Student: How does a nanobody grip a site that mixes greasy and aromatic side chains with exposed acids? The target is a bacterial lipid/polyisoprenoid-binding YceI-like domain-containing protein.

Target sequence: MSATTELQIPAGTWAVDASHTEVGFVARHLMVSKVRGTFREVSGTVEIAEDVTKSTVDVTAQIASVETGSADRDTHLKSGDFFDAETYPTMHFVSTSFDGATLTGDLTIKDVTKPVSFEVDFGGVGQDPWGNTKAGFEATTTVNRKDWGLTWNAAVEGGGVLVSDKITINIDVQLAKQA

Starting nanobody: EVQLVESGGGLVQPGGSLRLSCAASGRTSSLDIMAWFRQAPGQEREFVAGIFLKYGITLYADSVRGRFTNSRDNSKNTLYLQMNSLRAEDTAVYYCAAKEDDWIPNRNDLGYWDYWGQGTLVTVSS

Structure prediction before any mutation:
Amino acid sequence: MSATTELQIPAGTWAVDASHTEVGFVARHLMVSKVRGTFREVSGTVEIAEDVTKSTVDVTAQIASVETGSADRDTHLKSGDFFDAETYPTMHFVSTSFDGATLTGDLTIKDVTKPVSFEVDFGGVGQDPWGNTKAGFEATTTVNRKDWGLTWNAAVEGGGVLVSDKITINIDVQLAKQA
Amino acid sequence: EVQLVESGGGLVQPGGSLRLSCAASGRTSSLDIMAWFRQAPGQEREFVAGIFLKYGITLYADSVRGRFTNSRDNSKNTLYLQMNSLRAEDTAVYYCAAKEDDWIPNRNDLGYWDYWGQGTLVTVSS
Repeated sequence: MSATTELQIPAGTWAVDASHTEVGFVARHLMVSKVRGTFREVSGTVEIAEDVTKSTVDVTAQIASVETGSADRDTHLKSGDFFDAETYPTMHFVSTSFDGATLTGDLTIKDVTKPVSFEVDFGGVGQDPWGNTKAGFEATTTVNRKDWGLTWNAAVEGGGVLVSDKITINIDVQLAKQA
Repeated sequence: EVQLVESGGGLVQPGGSLRLSCAASGRTSSLDIMAWFRQAPGQEREFVAGIFLKYGITLYADSVRGRFTNSRDNSKNTLYLQMNSLRAEDTAVYYCAAKEDDWIPNRNDLGYWDYWGQGTLVTVSS
């Protein structure tokens, strides 16, 4: 995907296959370890144009679907200290440009919308056992959670903090071609 | 289950020192954090000091930083609180607490702590 070569994906409307899609994130904990989490409920559409650089992405994730391997942390992430899922049940990404490798769009978390760029790697197109046309992509970026007002933290002795501001987002998405 | 037993409380003069112990027994390998709390008469139970058992990273309330030191033995089954430069306001029942998760949303929310000891009384009196 780093070359100027055009992507080989059929034009048309493609839907997110939630059962084969992972929206993952990584933060540092206590400066010495990593917290990894996923959002399990993801939906949306991708419109692939004949000129692939005219394609569009519109994806939503349900905040309540967050899983990090700790019940206390999952509950805390949904609280007003973080996502405030009762008030803001979703996060939403709407693309603004794509150059064949970098997908830029507006990411809305809570009441804040900021531009984010993902590095996209095309995994290929194939058929599933039922004859459906499927496409796979990976997308990666790094953000600062404070840009969306997700500022909760706690100091520890020795000058560290409980949670890093830098968050790596790793997405493995499968798309299913619609008629 | 985990059981926590505090010891080492007593009467001490202002400026004095005292060391509290908290012995943990049972399924102690499940614990991620151990901590000391205290409750003075008529006051809410408050966080004093804590330690992330896996990493040895410590936490202190502002009121005790520099005077109290949290530590543990090599087995990680006993938590100590060395209290120096004691003041009358340090008079309280001191409780040991433990948590099976290393995530602390609010250290003063007593509901996040899974296990509690019965407490040991510290009296600082001239």

Tutor: It has to cover nonpolar surface without stranding polar groups away from water. Every structure and outcome here comes from prediction, not from an assay. Numbering is sequential along each chain, not by an antibody scheme. Each candidate is compared with the parent, the best design so far.

Student: What do F52L and Y55L do in CDR2?

Tutor: The candidate ranks far worse. The parent's Phe52 and Tyr55 both rest on target Leu30, and Tyr55 also on Val32. With two leucines, no reliable complex emerges. Smaller side chains may cover this patch poorly, but neither substitution is isolated.

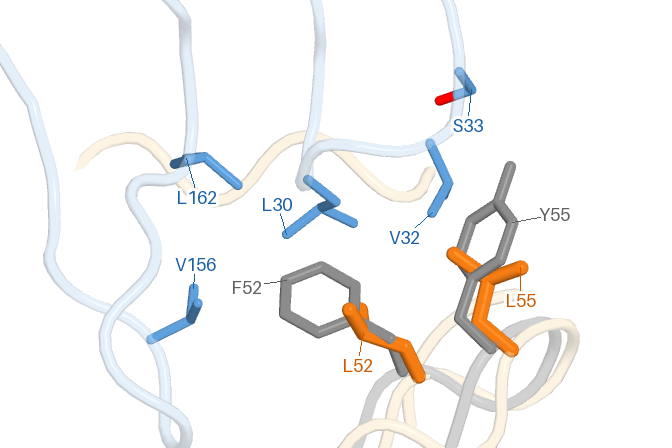
F52L and Y55L near target Leu30 and Val32, with old side chains gray, new ones orange and target residues blue. Only one of the repeated predictions is pictured each time, with dashes for its possible hydrogen bonds; the text goes by what most predictions agree on, which may be fewer bonds.

Student: And L59G in CDR2 with D101Y in CDR3?

Tutor: The calculation strongly disfavors them and cannot place the binder with confidence. The parent's Leu59 lies against target Val156, and its Asp101 hydrogen-bonds to target Ser70. Glycine removes a side chain and tyrosine adds bulk, so either could be responsible.

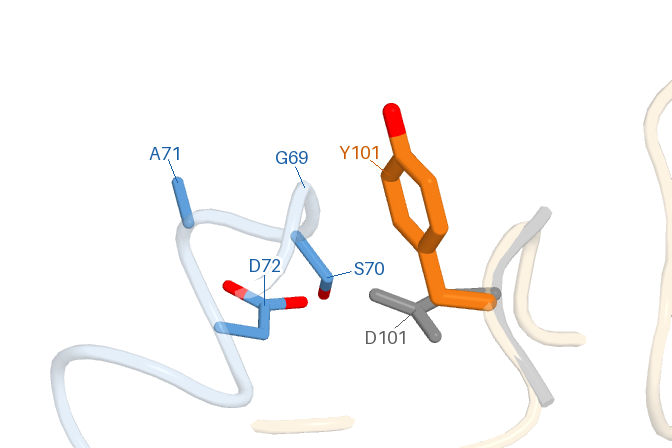
D101Y beside target Ser70 and Asp72.

Student: What about I57H in CDR2?

Tutor: It ranks better and becomes the parent. Like isoleucine, histidine touches target Leu30 and Val156, but it also hydrogen-bonds to the Leu30 backbone. That bond plausibly explains the gain, even though binder Tyr55 loses contact with Leu30.

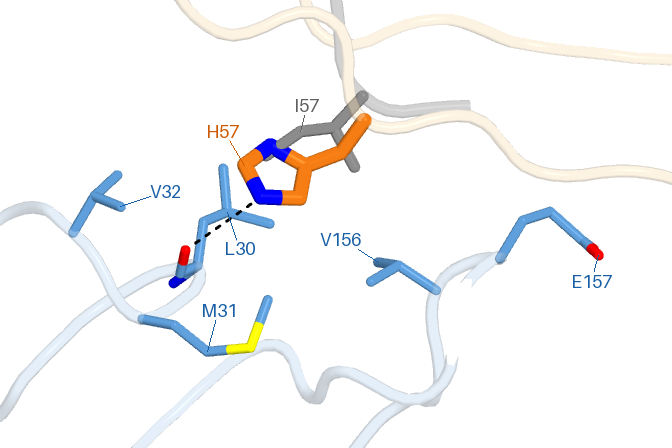
I57H with target Leu30 and Val156.

Student: How does K99N in CDR3 fare?

Tutor: Predicted affinity is far lower, with no trustworthy pose. The parent's Lys99 forms a salt bridge with target Asp72. Asparagine is shorter and neutral, which suggests that reach, positive charge or both matter here.

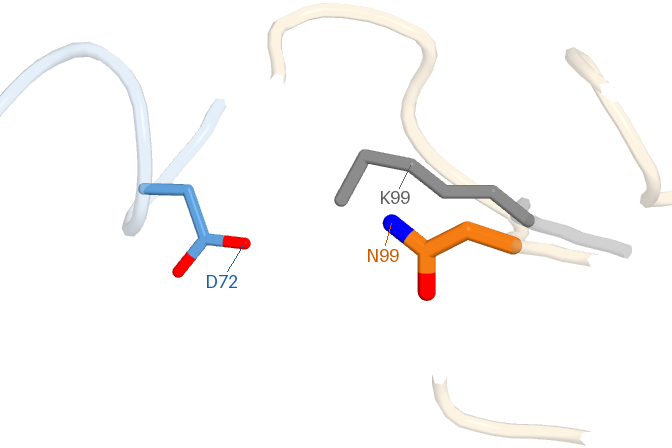
K99N opposite target Asp72.

Student: And F52P with Y55F?

Tutor: They underperform badly in silico, leaving the binding mode uncertain. The parent's Phe52 covers target Leu30 and Leu162, while Tyr55 touches Val32. Proline removes an aromatic ring and constrains the backbone, making it likelier trouble than a lost hydroxyl, though the two are not separated.

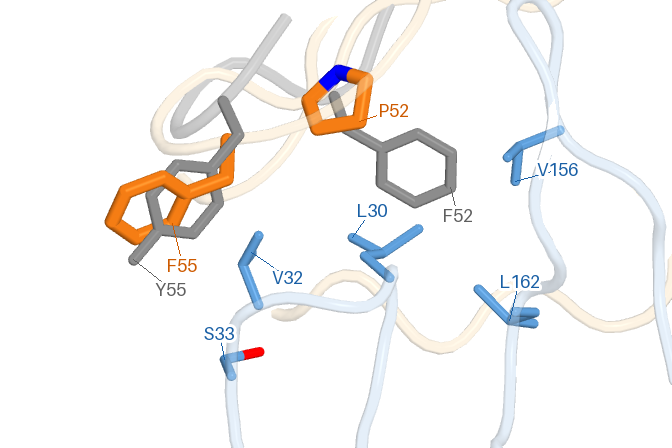
F52P and Y55F near target Leu30, Val32 and Leu162.

Student: What comes of T58H in CDR2 with K99R?

Tutor: The pair is predicted to boost binding, and both carry forward. His58 keeps threonine's backbone-to-backbone hydrogen bond with target Glu157 and adds packing against it. Arg99 preserves the salt bridge to target Asp72, and binder Trp103 gains contact with target Val35. This candidate alone cannot divide the credit.

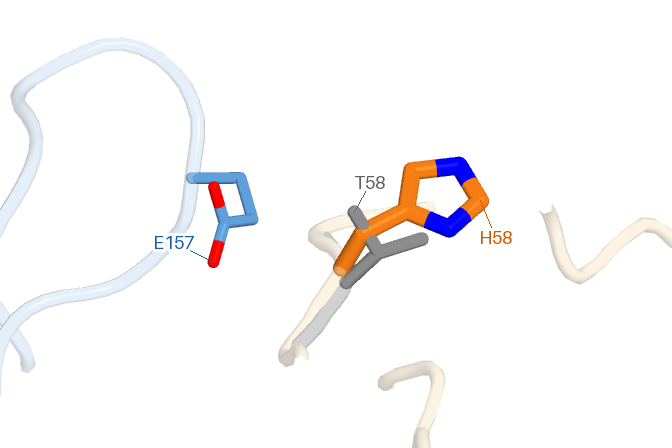
T58H beside target Glu157.

Student: How about Y55M, R99T and Y112F?

Tutor: That combination ranks far worse and has no dependable pose. In the parent, Tyr55 meets target Val32, while Arg99 and CDR3's Tyr112 meet target Asp72. Threonine cannot form the salt bridge, echoing K99N, but the other substitutions may contribute.

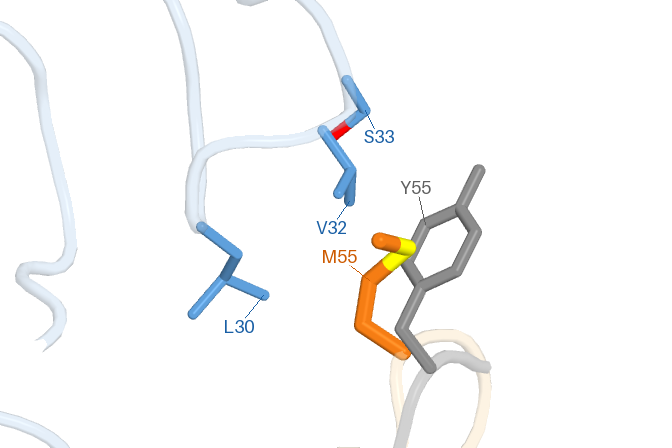
Y55M, laid onto the parent's pose, near target Leu30, Val32 and Ser33.

Student: What does H57Y do?

Tutor: Predicted affinity is about the same, so the parent stays. Tyrosine keeps histidine's hydrogen bond to the target Leu30 backbone and its packing on Leu30 and Val156. It also reaches target Met31, and binder Tyr55 regains Leu30, without evident benefit. Either polar ring seems to serve.

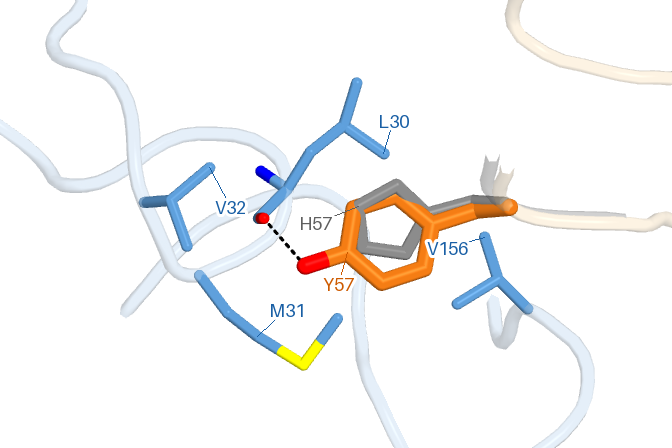
H57Y among target Leu30, Met31 and Val156.

Student: And D101Y by itself?

Tutor: It is predicted to diminish binding sharply, and no credible complex forms. The parent's Asp101 sits near the like charge of target Asp72, so replacing it might look helpful. But it also hydrogen-bonds to target Ser70, and that bond or its small size probably matters more. This substitution could suffice to explain the earlier result with L59G.

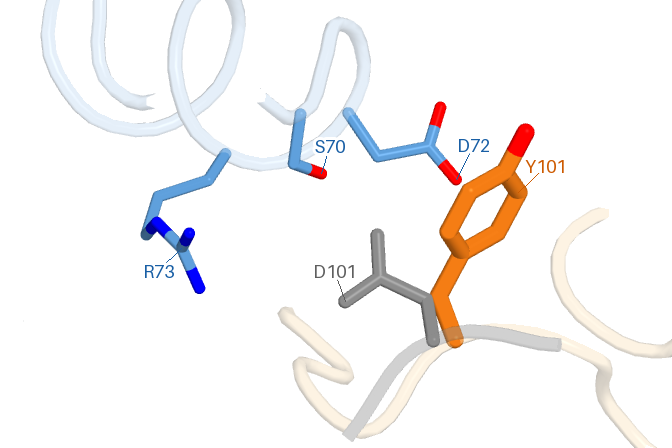
D101Y near target Ser70, Asp72 and Arg73.

Student: What happens with H57I and Y112R?

Tutor: The calculation disfavors them by a wide margin. Arg112 makes a salt bridge to target Asp72 where tyrosine packed against it. However, Ile57 loses the bond to the target Leu30 backbone, and binder Trp103 leaves target Val35, although binder Tyr55 regains Leu30. The blame is unresolved, but an added salt bridge does not guarantee a gain.

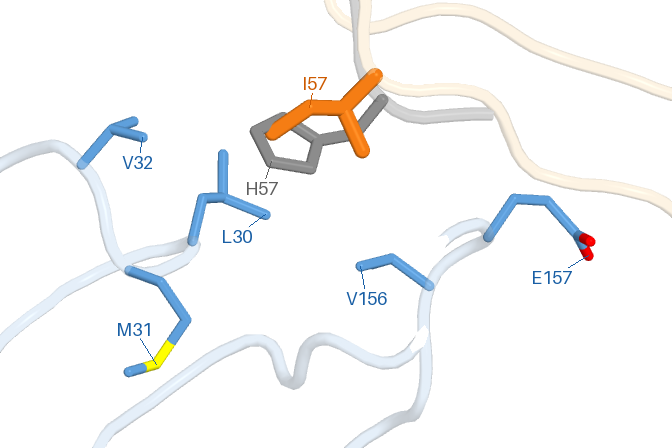
H57I beside target Leu30 and Val156.

Student: What about Y55E?

Tutor: It ranks level with the parent and is not kept. Tyrosine touched target Val32, whereas glutamate lies against Leu30, presumably using its methylene groups. Position 55 apparently needs no aromatic ring, which shifts suspicion toward position 52 in the earlier pairs.

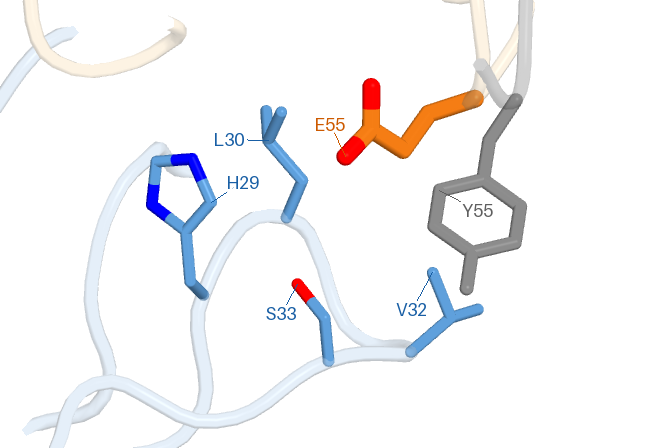
Y55E near target Leu30, Val32 and Ser33.

Student: And F52I and L59Y, with I104Y in CDR3?

Tutor: Predicted affinity is much lower, and the pose is unreliable. The parent's Phe52 covers target Leu30 and Leu162, Leu59 covers Val156, and Ile104 only grazes Trp152 and Leu162. Losing one ring or crowding in new ones could each disrupt the fit.

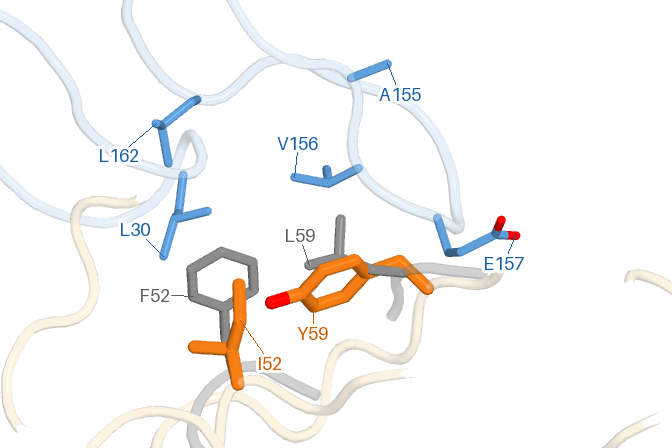
F52I and L59Y around target Leu30, Val156 and Leu162.

Student: How does W103I in CDR3 do?

Tutor: It ranks far worse, with no convincing placement. The parent's Trp103 nestles among target His29, Val35, Arg73, Phe82, Trp152, Leu162 and Val163, and hydrogen-bonds to His76. Isoleucine is much smaller and has no side-chain donor, so this pocket probably wants more than hydrophobicity.

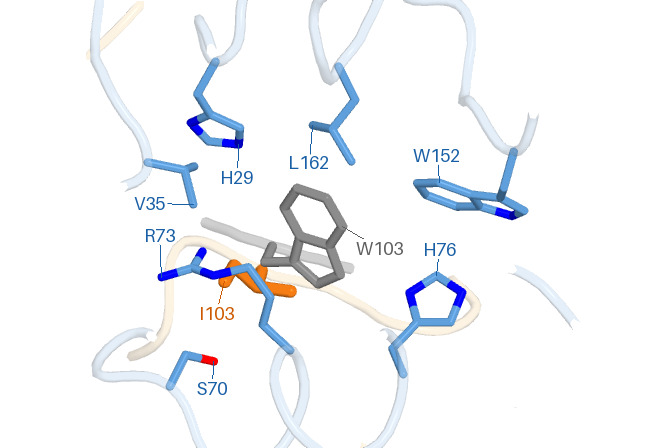
W103I, laid onto the parent's pose, among target His29, His76, Trp152 and Leu162.

Student: What of Y55H, I104V and Y112F?

Tutor: They underperform the parent in silico. His55 keeps target Val32 and adds Leu30, and Phe112 still lies against target Asp72. Val104 brushes target Trp152 but no longer Leu162, and binder Trp103 loses target Val35. Looser CDR3 packing is a possible cause, though no substitution is singled out.

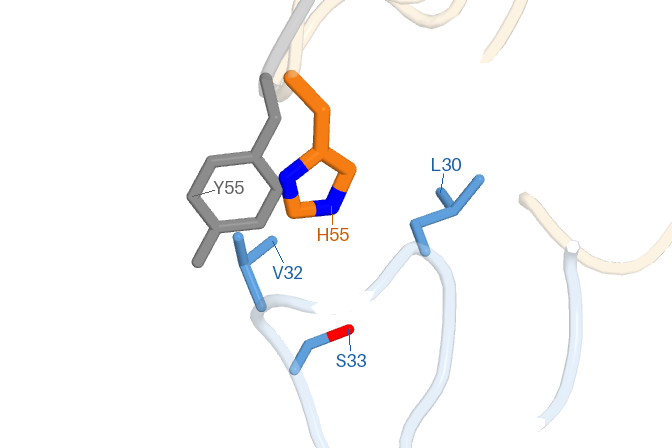
Y55H near target Leu30 and Val32.

Student: What does the reversal H58T show?

Tutor: The ranking barely moves, and His58 stays. Threonine gives up the packing on target Glu157 but retains the backbone hydrogen bond. That suggests the side chain matters little, and that K99R supplied most of their joint gain.

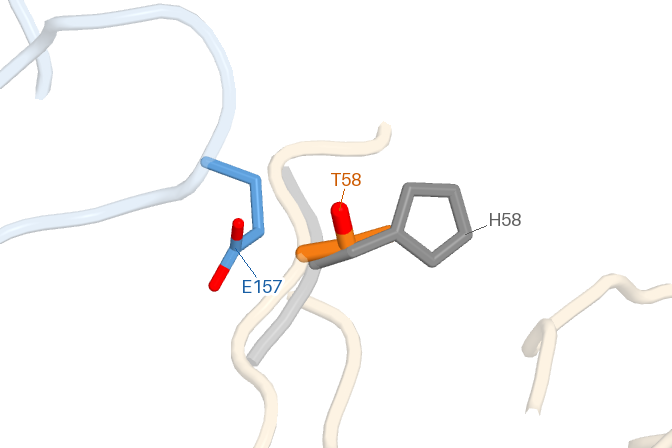
H58T beside target Glu157.

Student: And L59I, with P105A in CDR3?

Tutor: These are predicted to diminish binding greatly. Yet Ile59 still touches target Val156 and Ala105 still touches target His76, with binder Trp103 losing target Val35. The contacts hardly explain so large a drop. Proline may hold the loop in shape, or isoleucine's branching may fit poorly.

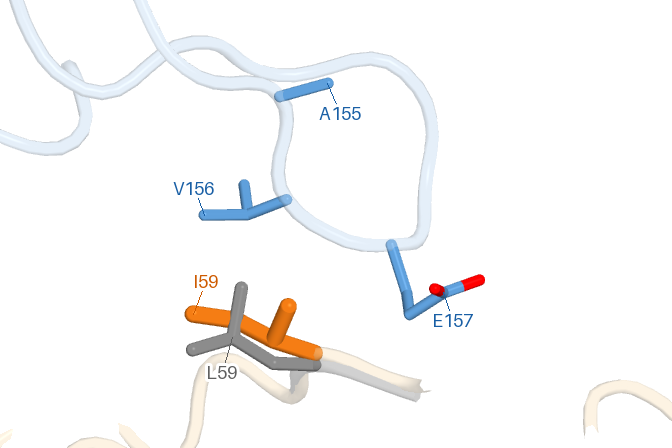
L59I next to target Val156.

Student: How do F52L and P105F fare?

Tutor: They rank far worse, and the model finds no pose it trusts. The parent's Phe52 rests on target Leu30 and Leu162, and Pro105 on target His76. One substitution shrinks a hydrophobic contact, while the other swaps a rigid residue for a bulky one. Either could be costly.

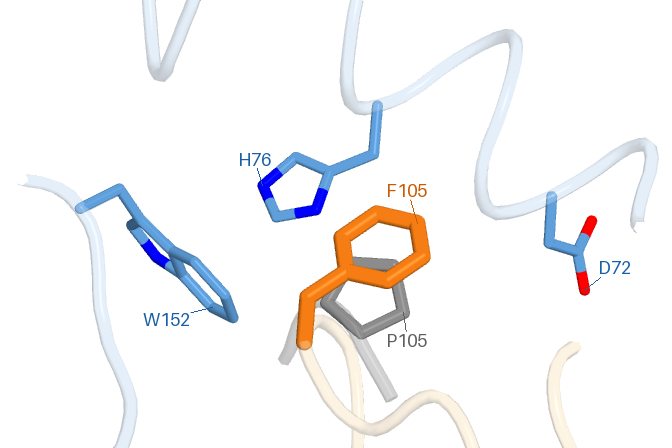
P105F near target His76 and Trp152.

Student: What about Y55E and H57Y, with D102S in CDR3?

Tutor: The calculation favors this candidate, which becomes the parent. Glu55 touches target Leu30 as well as Val32 and hydrogen-bonds to Ser33. Tyr57 adds target Met31 but lacks the bond to the Leu30 backbone, so that bond is not indispensable. Ser102 keeps aspartate's packing and backbone bond with target His29 and adds a further hydrogen bond to it. Binder Phe52 gains target Val156, while Trp103 loses His29. Since Y55E and H57Y are each neutral alone, the gain may come from D102S or from the combination.

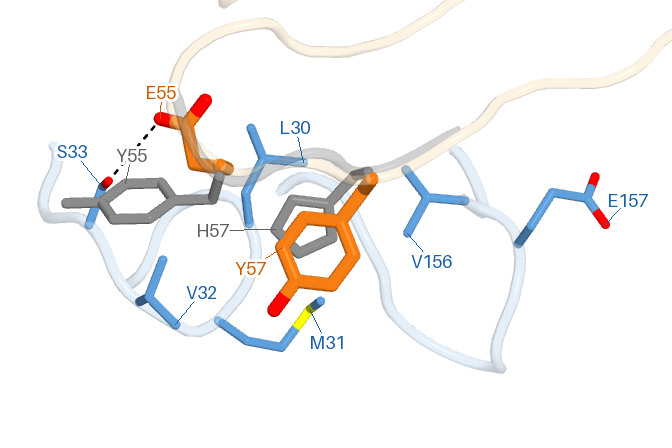
Y55E and H57Y among target Leu30, Met31, Val32, Ser33 and Val156.

Student: Which design comes out best overall?

Tutor: That last candidate, which ranks far better than the start and has a confidently predicted interface. It carries Y55E, H58 from T58H, K99R, D102S and, by way of histidine, I57Y.

Final sequence: EVQLVESGGGLVQPGGSLRLSCAASGRTSSLDIMAWFRQAPGQEREFVAGIFLKEGYHLYADSVRGRFTNSRDNSKNTLYLQMNSLRAEDTAVYYCAAREDSWIPNRNDLGYWDYWGQGTLVTVSS

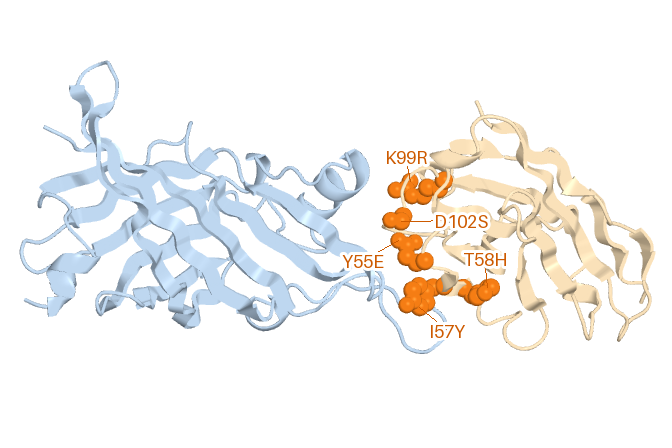
The final complex, with the target pale blue, the binder pale orange and side chains that differ from the start as orange spheres.

Student: So what does this target want from a binder?

Tutor: In CDR3, the predictions favor tryptophan at 103, filling the pocket around target Phe82 and Trp152 and bonding to His76. They favor a long cation at 99, apparently best as arginine, facing target Asp72. Small polar residues suit 101 and 102: aspartate by target Ser70 and, less certainly, serine by His29.

In CDR2, they favor phenylalanine at 52 and a polar ring at 57 over target Leu30 and Val156. Position 55 accepts tyrosine or glutamate, and 58 seems to work through its backbone. That backbone joins framework Tyr60 and Arg65 in holding target Glu157, though those two are never varied.

The predictions argue against shrinking Trp103, neutralizing position 99 or putting a bulky ring at 101. They also favor keeping binder Phe52, Leu59, Ile104, Pro105 and Tyr112, with the caution that these are only ever replaced alongside other substitutions.